Client: The target is the HPr-rel-A system PqqD family peptide chaperone from Methylobacter: MSPPGAGDSGDQAGAMRREPVIRVPDNGVLLYRCWEDEYVFYHPATGDTHLFDQASADLILAVSAQPLSRAALLKRLSASLKSLTDQKIEQFLDELLMKCGQSGLLEVGEG

The starting nanobody is: EVQLQASGGGFVQPGGSLRLSCAASGSTKSTAVVGWFRQAPGKEREFVSAIVGFKIEDSYYADSVKGRFTISRDNSKNTVYLQMNSLRAEDTATYYCAPGYFTGGRFRPEYWGQGTQVTVSS

Predicted complex (target, then binder):
């Protein structure tokens, strides 16, 4: 009755599982101040500050409210920045996520 | 220093509508994260709604108000609005708006300004 040979069903691929999400690290608290359309994010644990433009800040704050997948972030960007090609929107997001990952403001987690 | 002030409260019959305003004072731009809270007599202040972002906006609602309340922002007036439709007696409360941030998925107000009274009564 039960199928034999199903030993690898839980493979590392995880392709059918939850999509990865972008989130604020568990110990991260994103405090911010707006100054002339620029945003300063402050990381209390490190004391570091980081500058972002409006669109970047909006996405970071959306992630702070809830973890979001890359696809969900692309959808928000596409809806807001309709004049840009999909390729440019993806490039914008990838550069933002790399900067946020290097600075410790955001991380990739499980959905 | 920015201080947000709520206004637009009043008396309304059940089923009616009101629109509350939340405006910043001073010369700085409003914050990207603004939340609405309410406090009924004898109860703790509870979350109602929040708006996040200027260009790329997200809106959040407590389950008790979903479908009836709509939060929005007019950047030209530096003002956040809470449109309250289909009001019920249990919506009677003092309503507050506050700037803040999210930690662990919960909205954390930085400070409180004056509230505005909403009374829903026949």
């Amino acid at each position: 009755m039960s199928p034999p040979g199903a030993g690898d069903s839980g493979d590392q691929a995880g392709a059918m599982r939850r999509e990865p999400v972008i989130r604020v690290p568990d110990n991260g608290v994103l405090l911010y101040r707006c100054w002339e359309d620029e945003y300063v994010f402050y990381h209390p644990a490190t004391g570091d500050t980081h500058l972002f433009d409006q669109a970047s800040a909006d996405l970071i704050l959306a992630v702070s409210a809830q973890p979001l997948s890359r696809a969900a972030l692309l959808k928000r960007l596409s809806a807001s920045l309709k004049s840009l090609t999909d390729q440019k929107i993806e490039q914008f997001l990838d550069e933002l996520l790399m900067k946020c990952g290097q600075s410790g403001l955001l991380e990739v987690g499980e959905g | 220093e920015v201080q947000l002030q709520a206004s637009g409260g009043g008396f309304v019959q059940p089923g009616g509508s009101l629109r509350l305003s939340c405006a910043a004072s001073g010369s700085t731009k409003s914050t990207a994260v603004v939340g609405w809270f309410r406090q009924a007599p004898g109860k703790e202040r509870e979350f109602v709604s929040a708006i996040v972002g200027f260009k790329i906006e997200d809106s959040y609602y407590a389950d008790s108000v979903k479908g009836r309340f709509t939060i929005s922002r007019d950047n030209s007036k530096n003002t956040v609005y809470l449109q309250m439709n289909s009001l019920r007696a249990e919506d009677t409360a003092t309503y507050y708006c506050a700037p803040g941030y999210f930690t662990g998925g919960r909205f954390r107000p930085e400070y409180w300004g004056q509230g505005t009274q909403v009374t829903v009564s026949s």

Consultant: Every structure and outcome here reflects a computed view of the interface, not a lab measurement.

Client: Is V33→E/F102→W predicted to weaken or strengthen the binder's association with the target?

Consultant: Weaken it, greatly. Binder V33 in CDR1 rests against target L61, and F102 in CDR3 against target S64 and A65. The variant cannot be placed reliably. A charge beside leucine is plausibly costly, but the larger ring may also matter.

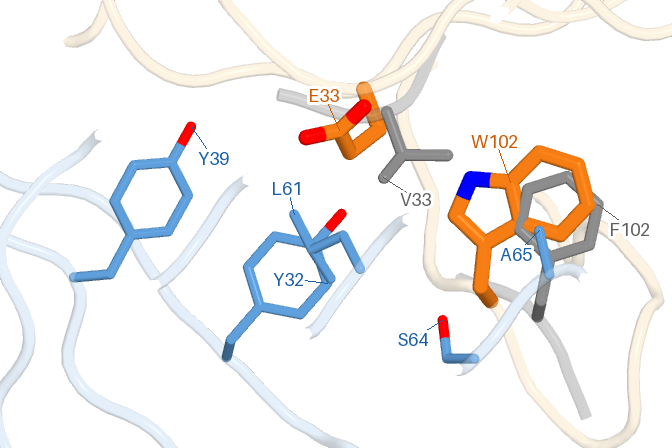
V33→E/F102→W near target L61, S64 and A65, with old side chains gray, new ones orange and target residues blue. The close-ups each come from a single predicted structure, whose polar contacts are dashed; only those that persist from model to model count as bonds in the text.

Client: For K55→R/I56→A/F102→Y, which way does predicted binding move?

Consultant: Sharply downward, with no dependable pose. Binder I56 in CDR2 nestles among the target's helical residues A55, D58, L59, R76, L77 and S80. Alanine would fill much less of that space, a likely cause, though the other replacements could contribute.

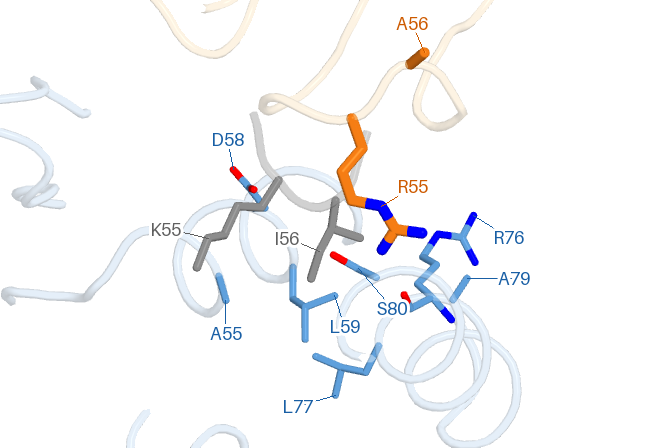
K55→R/I56→A, overlaid on the earlier pose, near target D58, L59, L77 and S80.

Client: Does T31→N/F54→K weaken or strengthen modelled binding?

Consultant: It strengthens it, making this the current lead. Binder K54 trades phenylalanine's contact with target Y39 for a salt bridge to target D37, while still touching target Q54 and hydrogen bonding through its backbone to target D58. Binder N31 has no stable contact, so the charge pair is the likelier explanation. Elsewhere, binder T103 meets target V29, and binder K55 leaves target Q54.

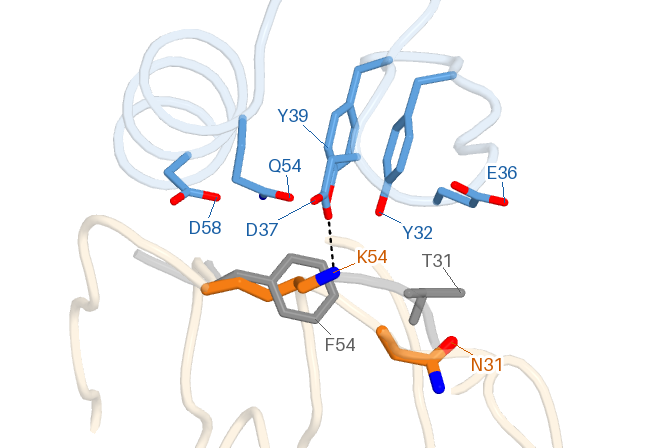
T31→N/F54→K near target Y32, D37, Y39 and Q54.

Client: On that lead, should G100→S/G104→Y loosen or tighten the association?

Consultant: The prediction is much looser. Binder position 100 only grazes target Y32 either way, and Y104 loses glycine's faint contact with target N27 and G28. These contacts explain little; perhaps CDR3 needs glycine's flexibility.

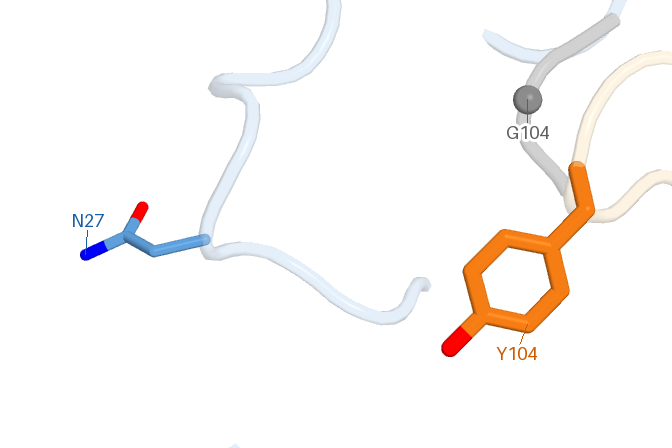
G104→Y near target N27.

Client: What direction is expected for G100→P/Y101→A?

Consultant: Steeply downward, and no reliable placement emerges. Alanine removes the binder ring lying against target V29, while proline restricts the backbone near target Y32. Either could be responsible.

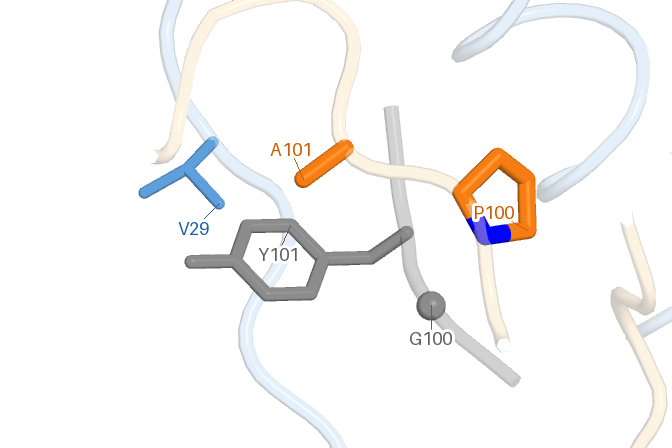
G100→P/Y101→A, overlaid on the earlier pose, near target V29.

Client: Does I56→R/D58→K/F102→G weaken or strengthen predicted binding?

Consultant: It weakens it severely, leaving the pose uncertain. In the current lead, the binder's own D58 forms a salt bridge with target R76, which binder I56 also touches. Two positive side chains there could repel that arginine, and glycine also removes the ring covering target A65.

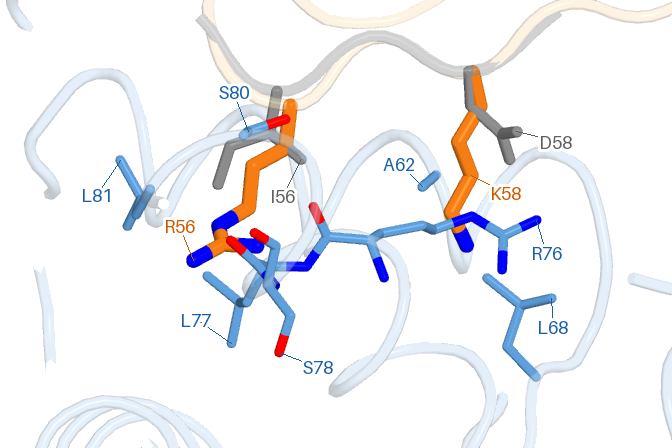
I56→R/D58→K, overlaid on the earlier pose, near target R76, L77 and S80.

Client: Is the association weaker or stronger with V33→I/K55→I/T103→S?

Consultant: Stronger, as modelled, and this becomes the current lead. Binder I33 stays against target L61. Binder I55 keeps the backbone hydrogen bond to target D58 and adds packing against target Q54, while binder S103 only brushes target N27 and V29. Better nonpolar fit may explain the gain, but no replacement is isolated.

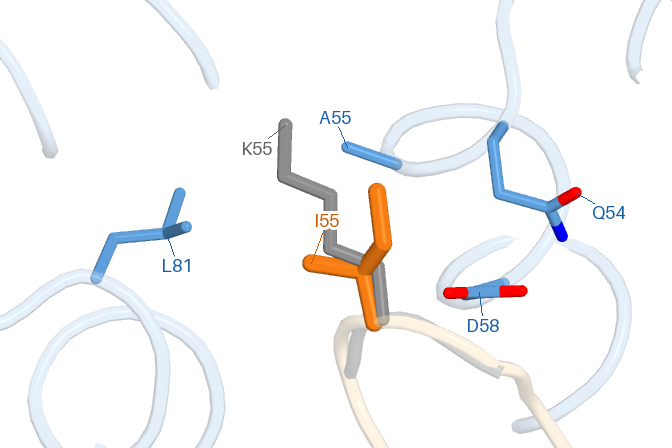
K55→I near target Q54, A55 and D58.

Client: Which way does K54→S/D58→K/Y101→M shift computed binding?

Consultant: Far downward, without a trustworthy pose. Binder Y101 has no persistent contact in this lead, so suspicion falls on removing the side chains that form salt bridges with target D37 and R76.

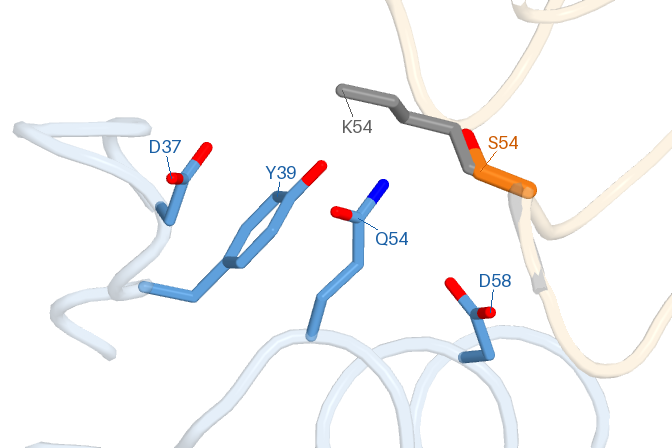
K54→S near target D37, Y39 and Q54.

Client: Is I56→R/D58→Q expected to weaken or strengthen binding?

Consultant: Weaken it, by a lot, and its placement is unresolved. Glutamine gives up the charge pairing with target R76, and arginine would bring a charge toward target L59 and L77, which probably prefer isoleucine's hydrocarbon.

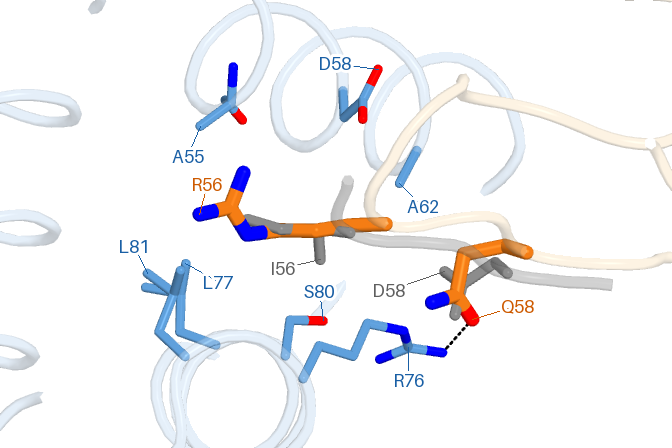
I56→R/D58→Q near target R76, L77 and S80.

Client: Does S30→V/I56→D loosen or tighten the modelled association?

Consultant: It loosens it greatly. Binder D56 gains a salt bridge to target R76 but loses isoleucine's packing against target A55, L59 and L77. Binder V30 reaches target C34, and binder I33 and G100 hydrogen bond to target Y32. These additions apparently cannot make up for the lost nonpolar contact.

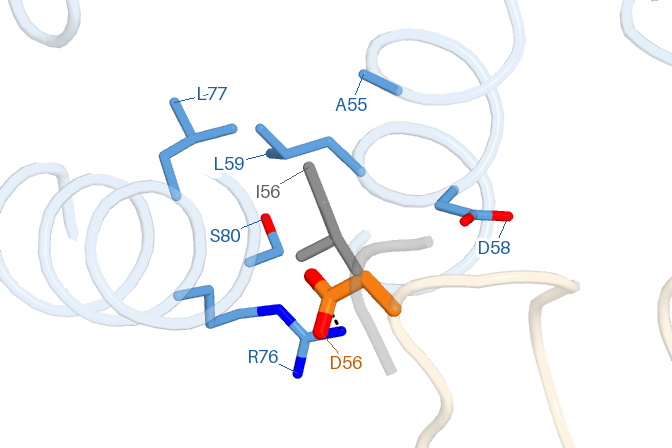
I56→D near target A55, L59, R76 and L77.

Client: For I33→F/K54→V, what is the predicted direction?

Consultant: Strongly downward. Binder F33 still touches target L61, and binder V54 retains the contacts with target Q54 and D58. The salt bridge to target D37 disappears, a plausible cause, though phenylalanine's bulk may hurt too.

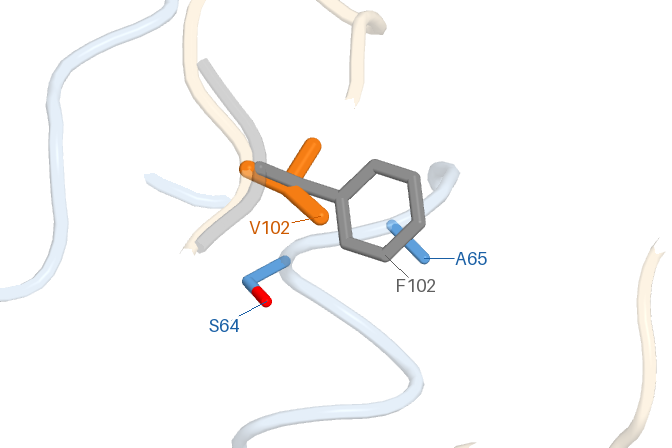
I33→F/K54→V near target D37, Q54 and L61.

Client: Does S30→Y/G53→Y/F102→V weaken or strengthen binding?

Consultant: It is predicted to weaken it greatly, with no credible pose. Binder G53 lies close to target D58, where tyrosine may not fit, and valine offers target S64 and A65 less surface than F102 does. Binder S30 has no lasting contact to lose.

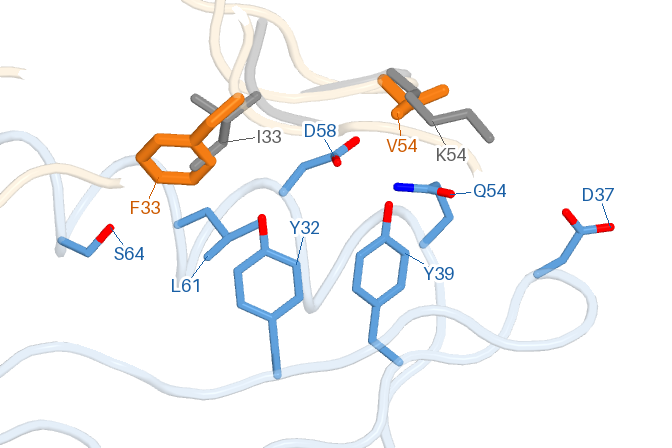
F102→V, overlaid on the earlier pose, near target S64 and A65.

Client: Is the computed association weaker or stronger with I33→R/Y101→F?

Consultant: Much weaker. Binder R33 keeps touching target L61 and hydrogen bonds to target Y32, which binder F101 now meets too. Further contacts appear with target A55 and S64, so the contacts do not explain the drop. Burying a charge beside leucine might.

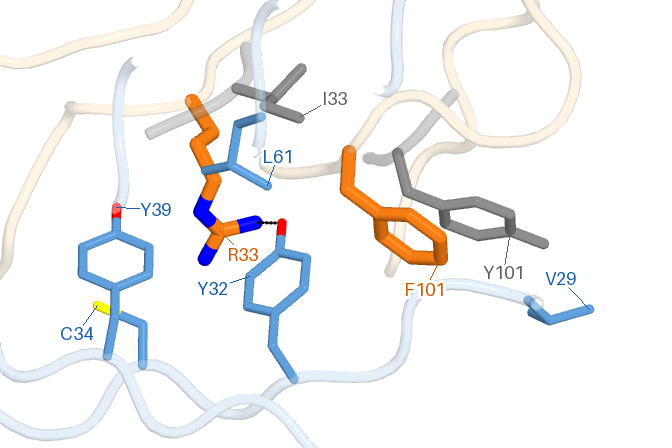
I33→R/Y101→F near target Y32 and L61.

Client: Which way does G53→A/I55→V move expected binding?

Consultant: Sharply downward, with no settled placement. Alanine adds a methyl group near target D58, and valine shortens the side chain against target Q54. This stretch of CDR2, whose backbone bonds to target D58, may tolerate little change in shape.

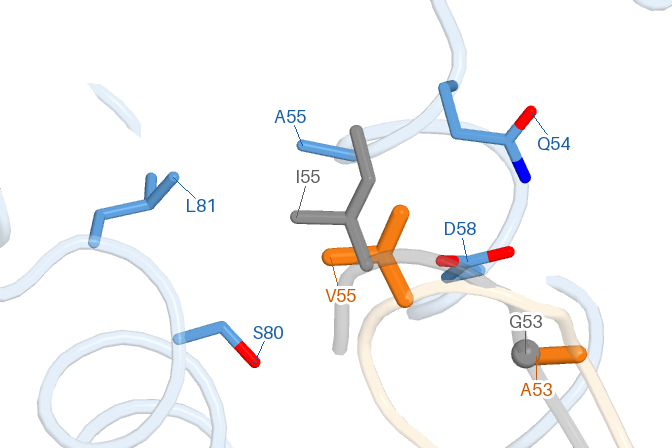
G53→A/I55→V near target Q54, A55 and D58.

Client: Does D58→S/Y101→P weaken or strengthen predicted binding?

Consultant: It strengthens it, and this design becomes the current lead. Binder S58 holds target R76 by a hydrogen bond, so that salt bridge appears dispensable. Binder P101, like the tyrosine, has no stable contact. However, binder I56 gains packing against target D58 and L81, and binder F102 forms a backbone-to-backbone hydrogen bond with target A65. Proline may help shape CDR3, though the two replacements cannot be separated.

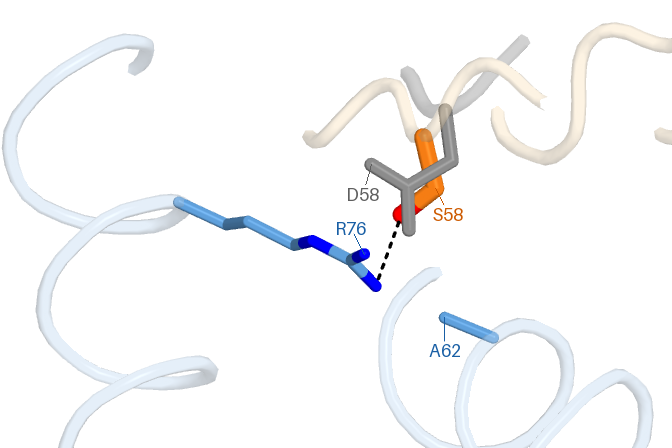
D58→S near target A62 and R76.

Client: Should I56→F/F102→W loosen or tighten the association?

Consultant: The prediction is far looser. Binder F56 loses isoleucine's contacts with target A55 and L81. Binder W102 hydrogen bonds to target S64 and A65, but binder G104 and G105 lose their backbone bonds to that alanine. Larger rings may distort the fit at either site.

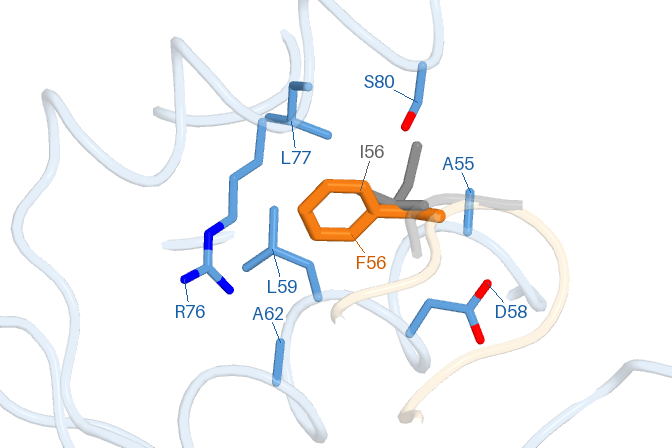
I56→F near target A55, L59, R76 and L77.

Client: For E57→V/S103→T, which way does modelled binding go?

Consultant: There is no clear change, so the current lead stays. Binder position 57 only skims target S80 either way, and T103 gives up just serine's marginal contacts with target G28, V29, S64 and A65.

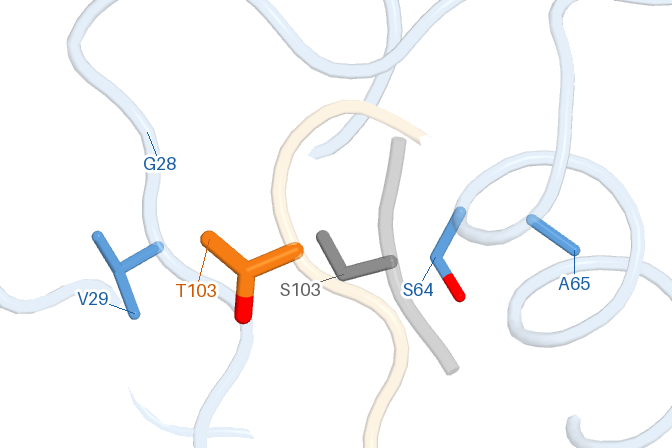
S103→T near target G28, V29, S64 and A65.

Client: Which design is best overall?

Consultant: The one carrying T31→N/V33→I/F54→K/K55→I/D58→S/Y101→P/T103→S. It is predicted to bind far better than the start, with a confidently modelled interface: EVQLQASGGGFVQPGGSLRLSCAASGSTKSNAIVGWFRQAPGKEREFVSAIVGKIIESSYYADSVKGRFTISRDNSKNTVYLQMNSLRAEDTATYYCAPGPFSGGRFRPEYWGQGTQVTVSS

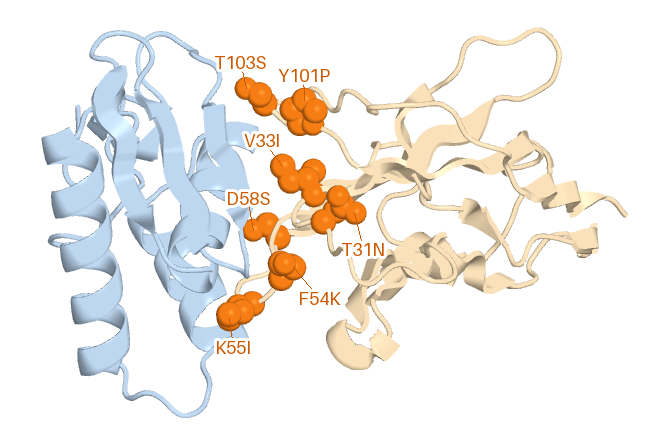
The final complex, with the target pale blue, the binder pale orange and side chains that differ from the start as orange spheres.

Client: What does this target want from a binder?

Consultant: The predictions favor a CDR2 whose backbone at positions 54 to 56 hydrogen bonds to target D58. Its preferred side chains are lysine at 54 for target D37, isoleucine at 55 against target Q54 and A55, and isoleucine at 56 among target L59, L77 and L81. A small polar residue at binder 58 suffices for target R76.

Aliphatic side chains at binder 33 and 52 cover target L61. Around target A65, the favored design places the binder's aromatic Y60 and F102, along with backbone bonds from G104 and G105.

Designs fare poorly in the predictions with charged or aromatic residues at binder 33 or 56, alanine at 56, lysine at 58, loss of K54 or F102, or replacement of glycines 53, 100 or 104. Each comes with other replacements, so these cautions remain inferences.